The starting design is an 86-residue minibinder that lays a sheet of strands across the helices of its target, a DUF1878 family protein. All structures and binding outcomes here come from computation, not measurement.

Target sequence: MVNTLESLTEPLIRIRLELLYTELLECHPEYNQLSAETDQYFKTLRDALPDQLQHTVFLYEDAQFSLQSILERSIYIQGFKDALQLFSELQNSSI

Starting design: MNPFERFRQIFRQALEQHPDFAVLELSDDFEVEIRKITKFDDGFNVHFRALSDGRIFVFAAFVENDDRHLHIESGYPKLSVDVVLN

Computed backbone of the complex, before any changes:
């Protein structure tokens, strides 16, 4: 018995995050500069590692992206819940 | 078209046009999960997964600004492919 609301909101959250990332990519040069520097540093390390470590370095990077993804989704969902709670408290306050 | 959907289309074309990817045996309903996109003056990097039948493949790609010339690599399986799309 799974929460049907979570099932329905998952694709929406992905769409919203992709729109936010698109804005960062296009309109926030400091983000894109740091992103490019990080890519270059990682490629330098990856290219220097021996072949037997190549799969490990790709998996390490993928794990870092997975951790970031979990945090991003948690922050997005919590921000939404907090806004609903605030509006609920404002509407339910004693007059 | 947003860059996420743009890259998903580019990768689907690469799979259809280049036999180097046939070794992966991706199912018809495979998914592309994009982890990061980074812009450069001459193209963009994409870090992504291909997901097929419970298998996860981890890639990095550089796509030139024409969306036709790309380099795709992975450390597992070890793979490095230059692709020209039609």

The binder's first strand, from R35 to F40, runs past target residues L25, S35, D39, D62 and F65, and neighboring strands add further contacts. The binder's first helix rests against target E18, Y21 and T22, while a loop near its C-terminus reaches target D51 and H55. Each candidate makes one swap in the running best, which begins as this design.

Assume I37->N is introduced. Is binding expected to drop?

Prediction: Yes, sharply. Binder I37, on the first strand, packs against target L25, whereas asparagine hardly reaches it. Binder P3 also loses its contact with L25. A polar amide is probably a poor partner for this greasy side chain, and isoleucine stays.

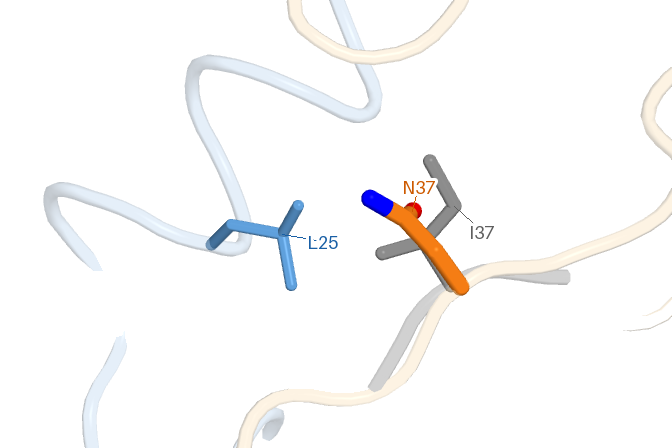
I37->N beside target L25, with the old side chain in gray, the new one in orange and target residues in blue. Only one of the repeated predictions is pictured each time, with dashes for its possible hydrogen bonds; only those that persist from model to model count as bonds in the text.

What does K78->E do to predicted binding?

Prediction: Nothing. The binder's loop lysine forms a salt bridge with target D51, while glutamate only grazes D51 and Q54. Since reversing the charge makes little difference, that bridge seems dispensable. The running best is unchanged.

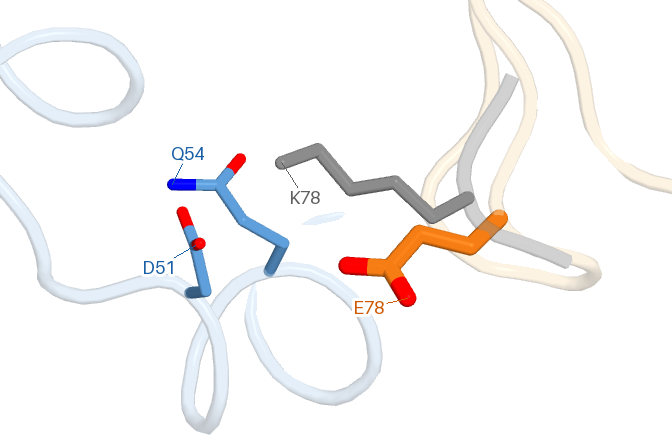
K78->E with target D51 and Q54.

How does G75->I compare with the running best in predicted affinity?

Prediction: It is a close match. In the same loop, glycine skims target Q54, H55 and F58. Isoleucine packs against target R46 instead, but the salt bridges of binder E73 and K78 disappear. Gains and losses may cancel, and the swap is dropped.

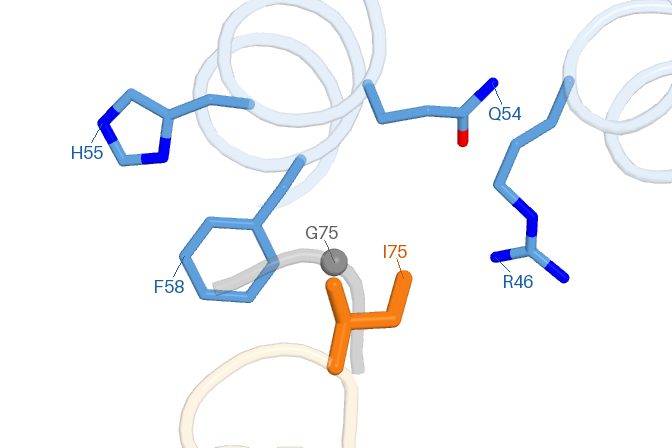
G75->I with target R46, Q54, H55 and F58.

True or false: Y76->D is expected to bind less tightly than the running best.

Prediction: False; it binds more tightly in the model. Tyrosine and aspartate both pack against target H55 from the binder's loop, and elsewhere binder K36 gains a hydrogen bond to target T38. A small acidic side chain may suit the histidine or the loop's shape, though the contacts don't settle why. This candidate becomes the running best.

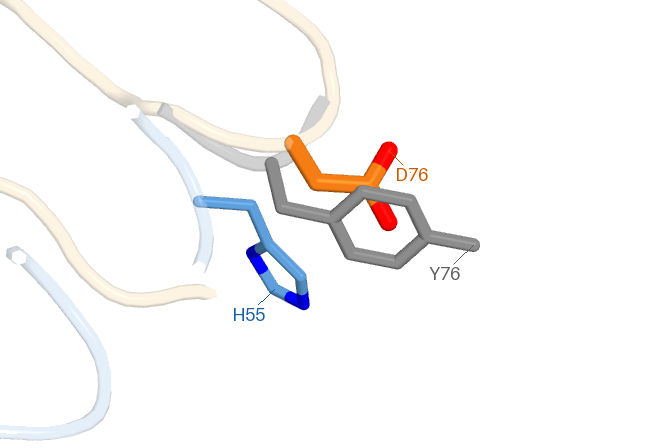
Y76->D next to target H55.

Is E64->G predicted to be worse at binding than the running best?

Prediction: No, they are comparable. Neither residue at this spot on the binder's third strand makes lasting contact with the target, which may be why the swap matters so little. It is not kept.

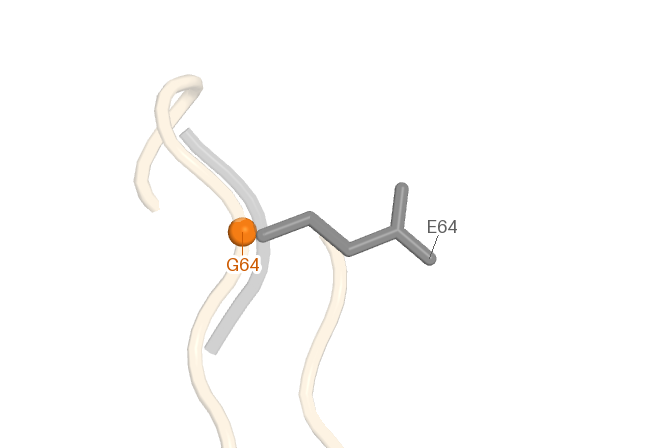
E64->G, with no target residue near enough to draw.

Assume E73->M is introduced. Is binding predicted to weaken?

Prediction: No, it should stay level. Glutamate on the binder's fourth strand forms salt bridges with target K43 and R46, while methionine simply packs against R46. Either charge pairing or nonpolar contact appears to serve here. E73 remains.

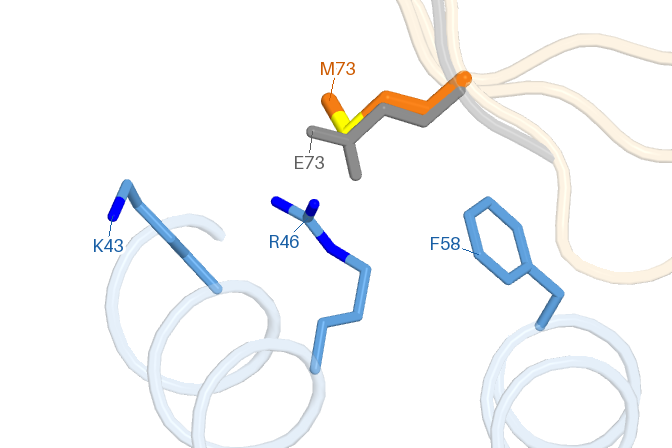
E73->M with target K43, R46 and F58.

What verdict describes the modelled effect of T38->F on binding?

Prediction: Decline, and a steep one. Binder T38, on the first strand, hydrogen bonds to target S35 and D39 and fits against S35 and A36. With phenylalanine, the model cannot place the binder reliably, so there are no new contacts to trust. The ring lacks threonine's hydroxyl and is probably too large for the space. Threonine stays.

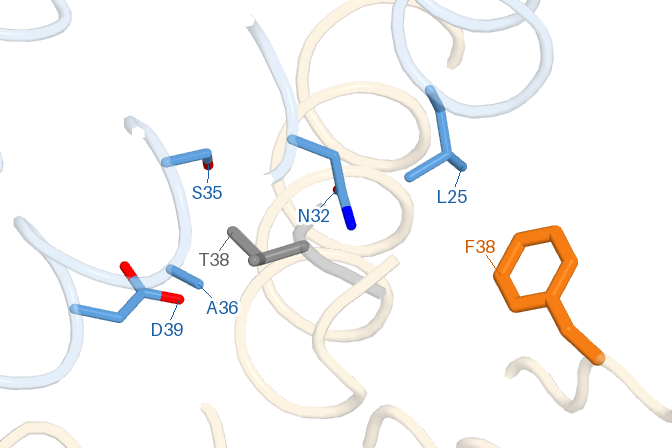
T38->F laid onto the earlier design's pose, with target L25, N32, S35, A36 and D39.

Where does R8->Q stand against the running best in expected affinity?

Prediction: About level. Arginine on the binder's first helix makes a salt bridge with target E18, and glutamine finds no steady partner. Binder I37 picks up a backbone hydrogen bond to target Y21, which might compensate, or the bridge may simply add little. The swap is set aside.

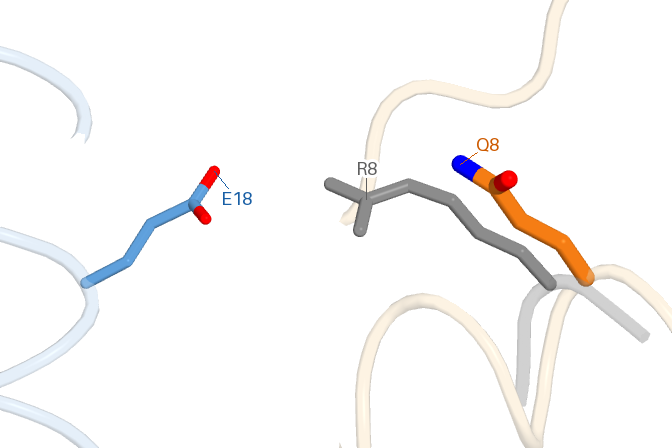
R8->Q near target E18.

True or false: K36->S is predicted to bind less tightly than the running best.

Prediction: True, far less tightly. From the first strand, binder K36 hydrogen bonds to target S35 and T38, forms a salt bridge with D39, and packs against S35 and F65. Serine keeps only the F65 contact. Nearby, binder T38 loses its hydrogen bond to target D39, and binder K39 its backbone bond to target N32. Lysine's reach and charged tip seem to hold this stretch in place, so it stays.

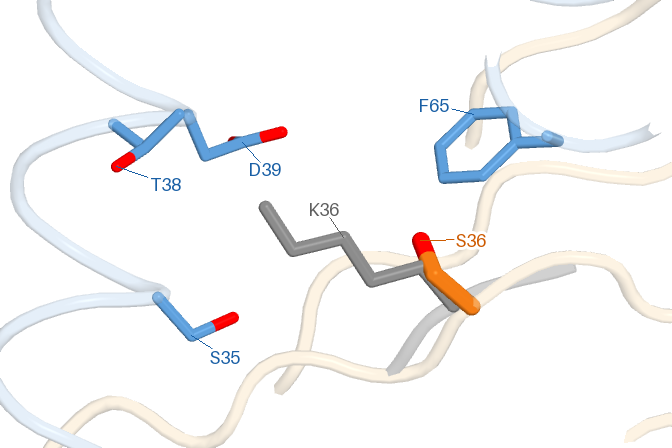
K36->S with target S35, T38, D39 and F65.

Is K36->N a worse binder than the running best in the model?

Prediction: Yes, worse, though the drop is smaller than with serine. Asparagine also keeps only the packing against target F65, and the same neighboring bonds vanish. The contacts don't explain the gap between the two swaps, but both suggest that a short, neutral side chain cannot replace this lysine. K36 is retained.

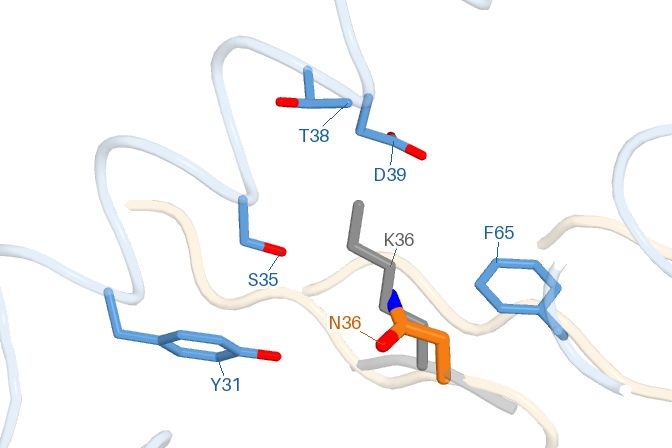
K36->N with target Y31, S35, T38, D39 and F65.

Suppose R35->N is introduced. Is binding expected to fall?

Prediction: Yes, it falls. Binder R35, also on the first strand, forms a salt bridge with target D62, packs against F65 and hydrogen bonds to S66. Asparagine still touches F65, but offers D62 only a neutral hydrogen bond and loses S66. The missing charge and length are the likely cause, and arginine stays.

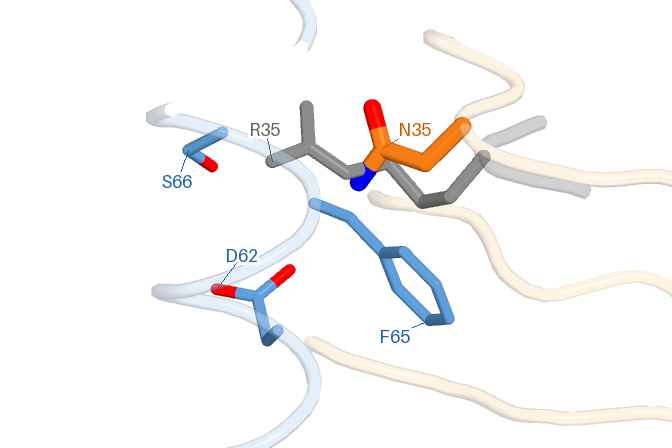
R35->N with target D62, F65 and S66.

What change in predicted binding comes with F4->K?

Prediction: None. Phenylalanine on the binder's first helix packs against target E18 and Y21. Lysine trades that packing for a salt bridge with E18, while binder R8 loses its own bridge to the same residue. This patch seems to accept either kind of contact. The running best stands.

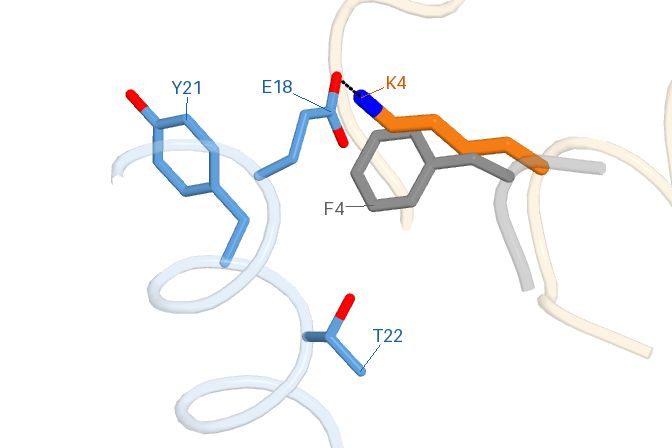
F4->K with target E18, Y21 and T22.

How does R35->L measure up to the running best in computed affinity?

Prediction: It falls far short. Leucine preserves the packing against target F65 but none of arginine's polar links to D62 and S66, and neighboring binder K36 loses its hold on target S35 and T38. Asparagine, which could still hydrogen bond to D62, suffers less, suggesting that this site needs a polar partner and prefers a positive one. R35 is kept.

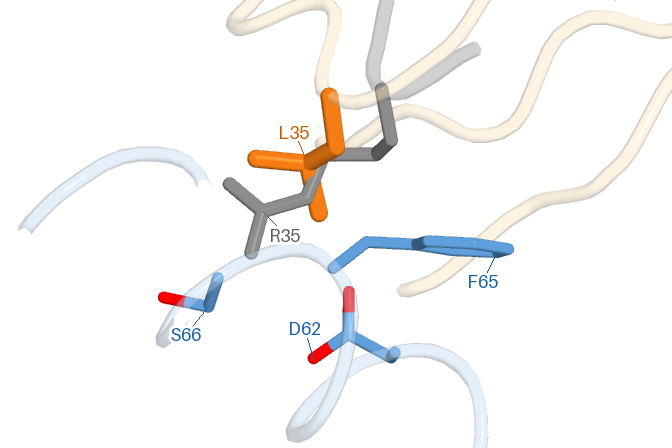
R35->L with target D62, F65 and S66.

True or false: V58->P is expected to bind less tightly than the running best.

Prediction: True, it is weaker in the model. Valine and proline both pack against target F58 and D62 from the binder's third strand. However, binder K36 loses hydrogen bonds to target S35 and T38, and binder H47 loses one to target D39. Proline has no backbone NH for strand pairing and may distort the sheet that presents these residues. Valine remains.

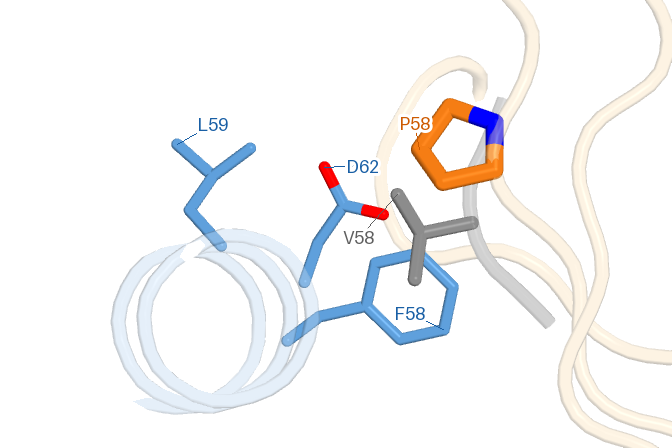
V58->P with target F58, L59 and D62.

Is F11->S predicted to be worse at binding than the running best?

Prediction: No, it is better. Neither side chain at this position in the binder's first helix touches the target steadily, so the effect is presumably indirect. Binder G75 gains a backbone-to-backbone hydrogen bond with target H55, and binder P77 packs against target D51, while K36 and E73 give up some polar contacts. Removing the ring may let the binder settle differently, but the cause is uncertain. F11->S joins Y76->D in the running best.

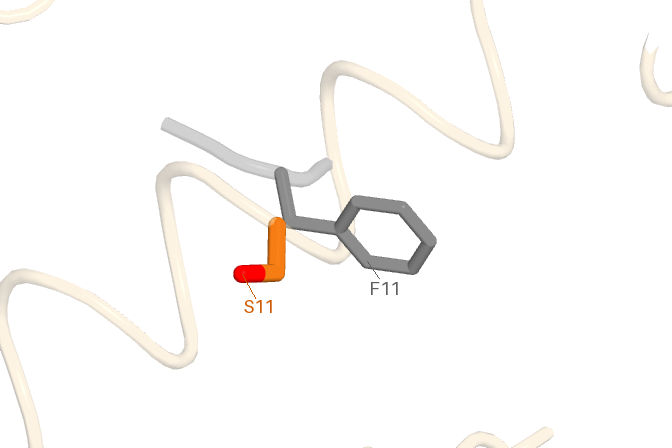
F11->S, with no target residue close enough to show.

Assume R8->E is introduced. Is binding predicted to drop?

Prediction: No, it holds level. Binder R8 now pairs with target E18 but also sits near the like charge of target R14. Glutamate engages neither steadily. Together with the glutamine result, this suggests that position 8 contributes little overall. The swap is not adopted.

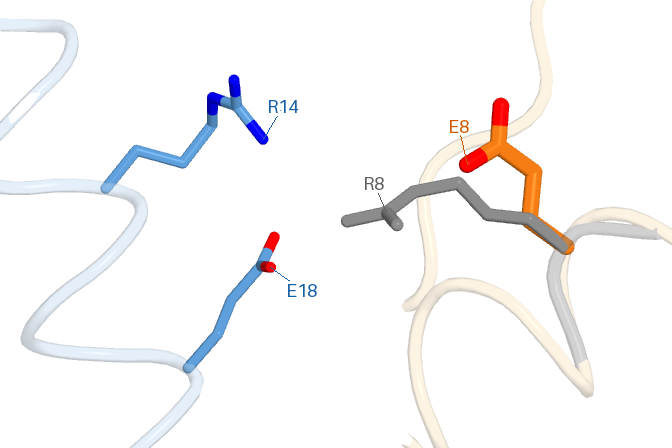
R8->E with target R14 and E18.

Which verdict sums up the expected effect of F59->H on binding?

Prediction: Decline. On the binder's third strand, either residue only brushes target F58. The losses come on the second strand, where binder N45 stops packing against target D39, and binder H47 against target F42 and E61. Phenylalanine may support the sheet in a way that the more polar histidine cannot, and it is kept.

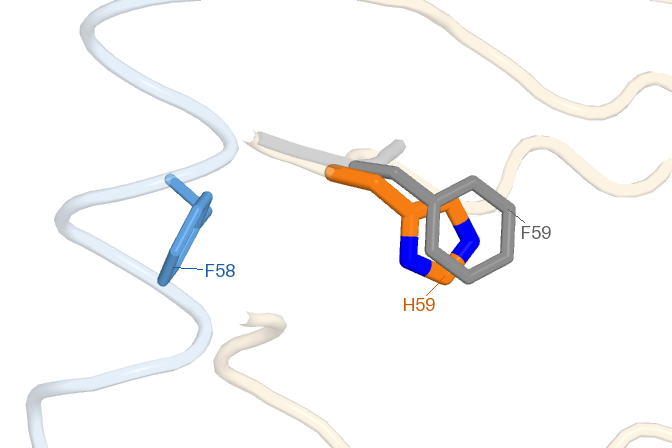
F59->H near target F58.

How does K39->R compare with the running best in modelled affinity?

Prediction: They are closely matched. Arginine loses the packing that this first-strand lysine makes against target L25, but keeps the backbone hydrogen bond to target N32. That bond needs no particular side chain, which may explain the tolerance. Lysine stays.

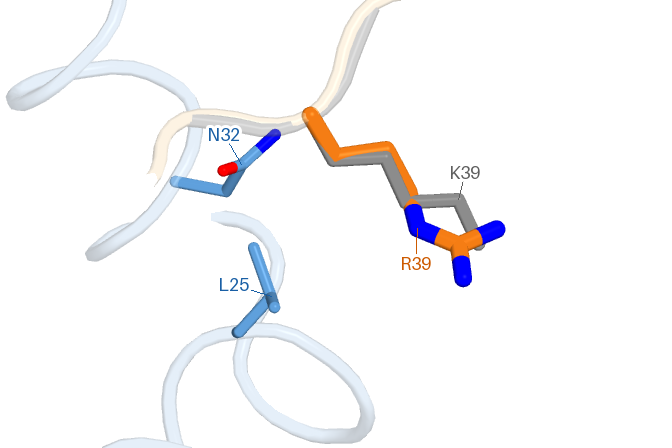
K39->R with target L25 and N32.

The best design overall carries F11->S/Y76->D. It is predicted to bind far better than the starting design, and its interface is modelled with confidence.

Final design: MNPFERFRQISRQALEQHPDFAVLELSDDFEVEIRKITKFDDGFNVHFRALSDGRIFVFAAFVENDDRHLHIESGDPKLSVDVVLN

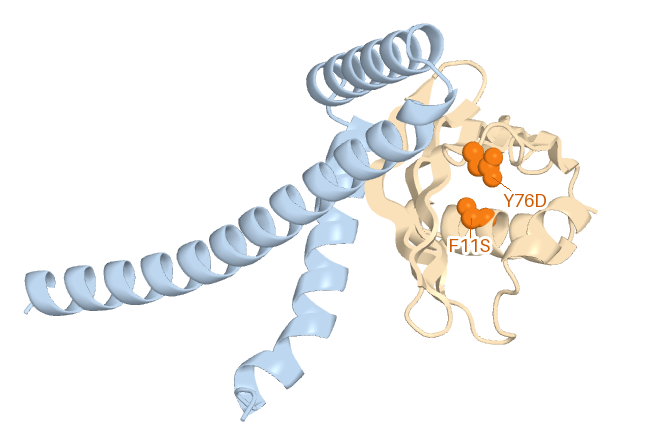
The whole final complex, with the target in pale blue, the binder in pale orange and the side chains that differ from the start as orange spheres.

For this target, the predictions favor a binder whose first strand carries the interface. They call for long, positive side chains at binder positions 35 and 36, with arginine facing target D62 and S66, lysine facing S35 and D39, and both lying against F65. Position 37 needs a hydrophobic partner for target L25, and position 38 a small hydrogen-bonding residue such as threonine beside target S35, A36 and D39. Short or neutral replacements at 35 and 36, a polar amide at 37 and a bulky ring at 38 all weaken predicted binding.

In the supporting sheet, the predictions favor keeping V58 and F59 and avoiding proline and histidine, respectively. The salt bridges from binder positions 8, 73 and 78 look optional, and positions 4, 39, 64 and 75 tolerate the swaps tried. Away from the first strand, the model prefers aspartate at 76 and serine at 11 to the original aromatic rings, for reasons the contacts leave open.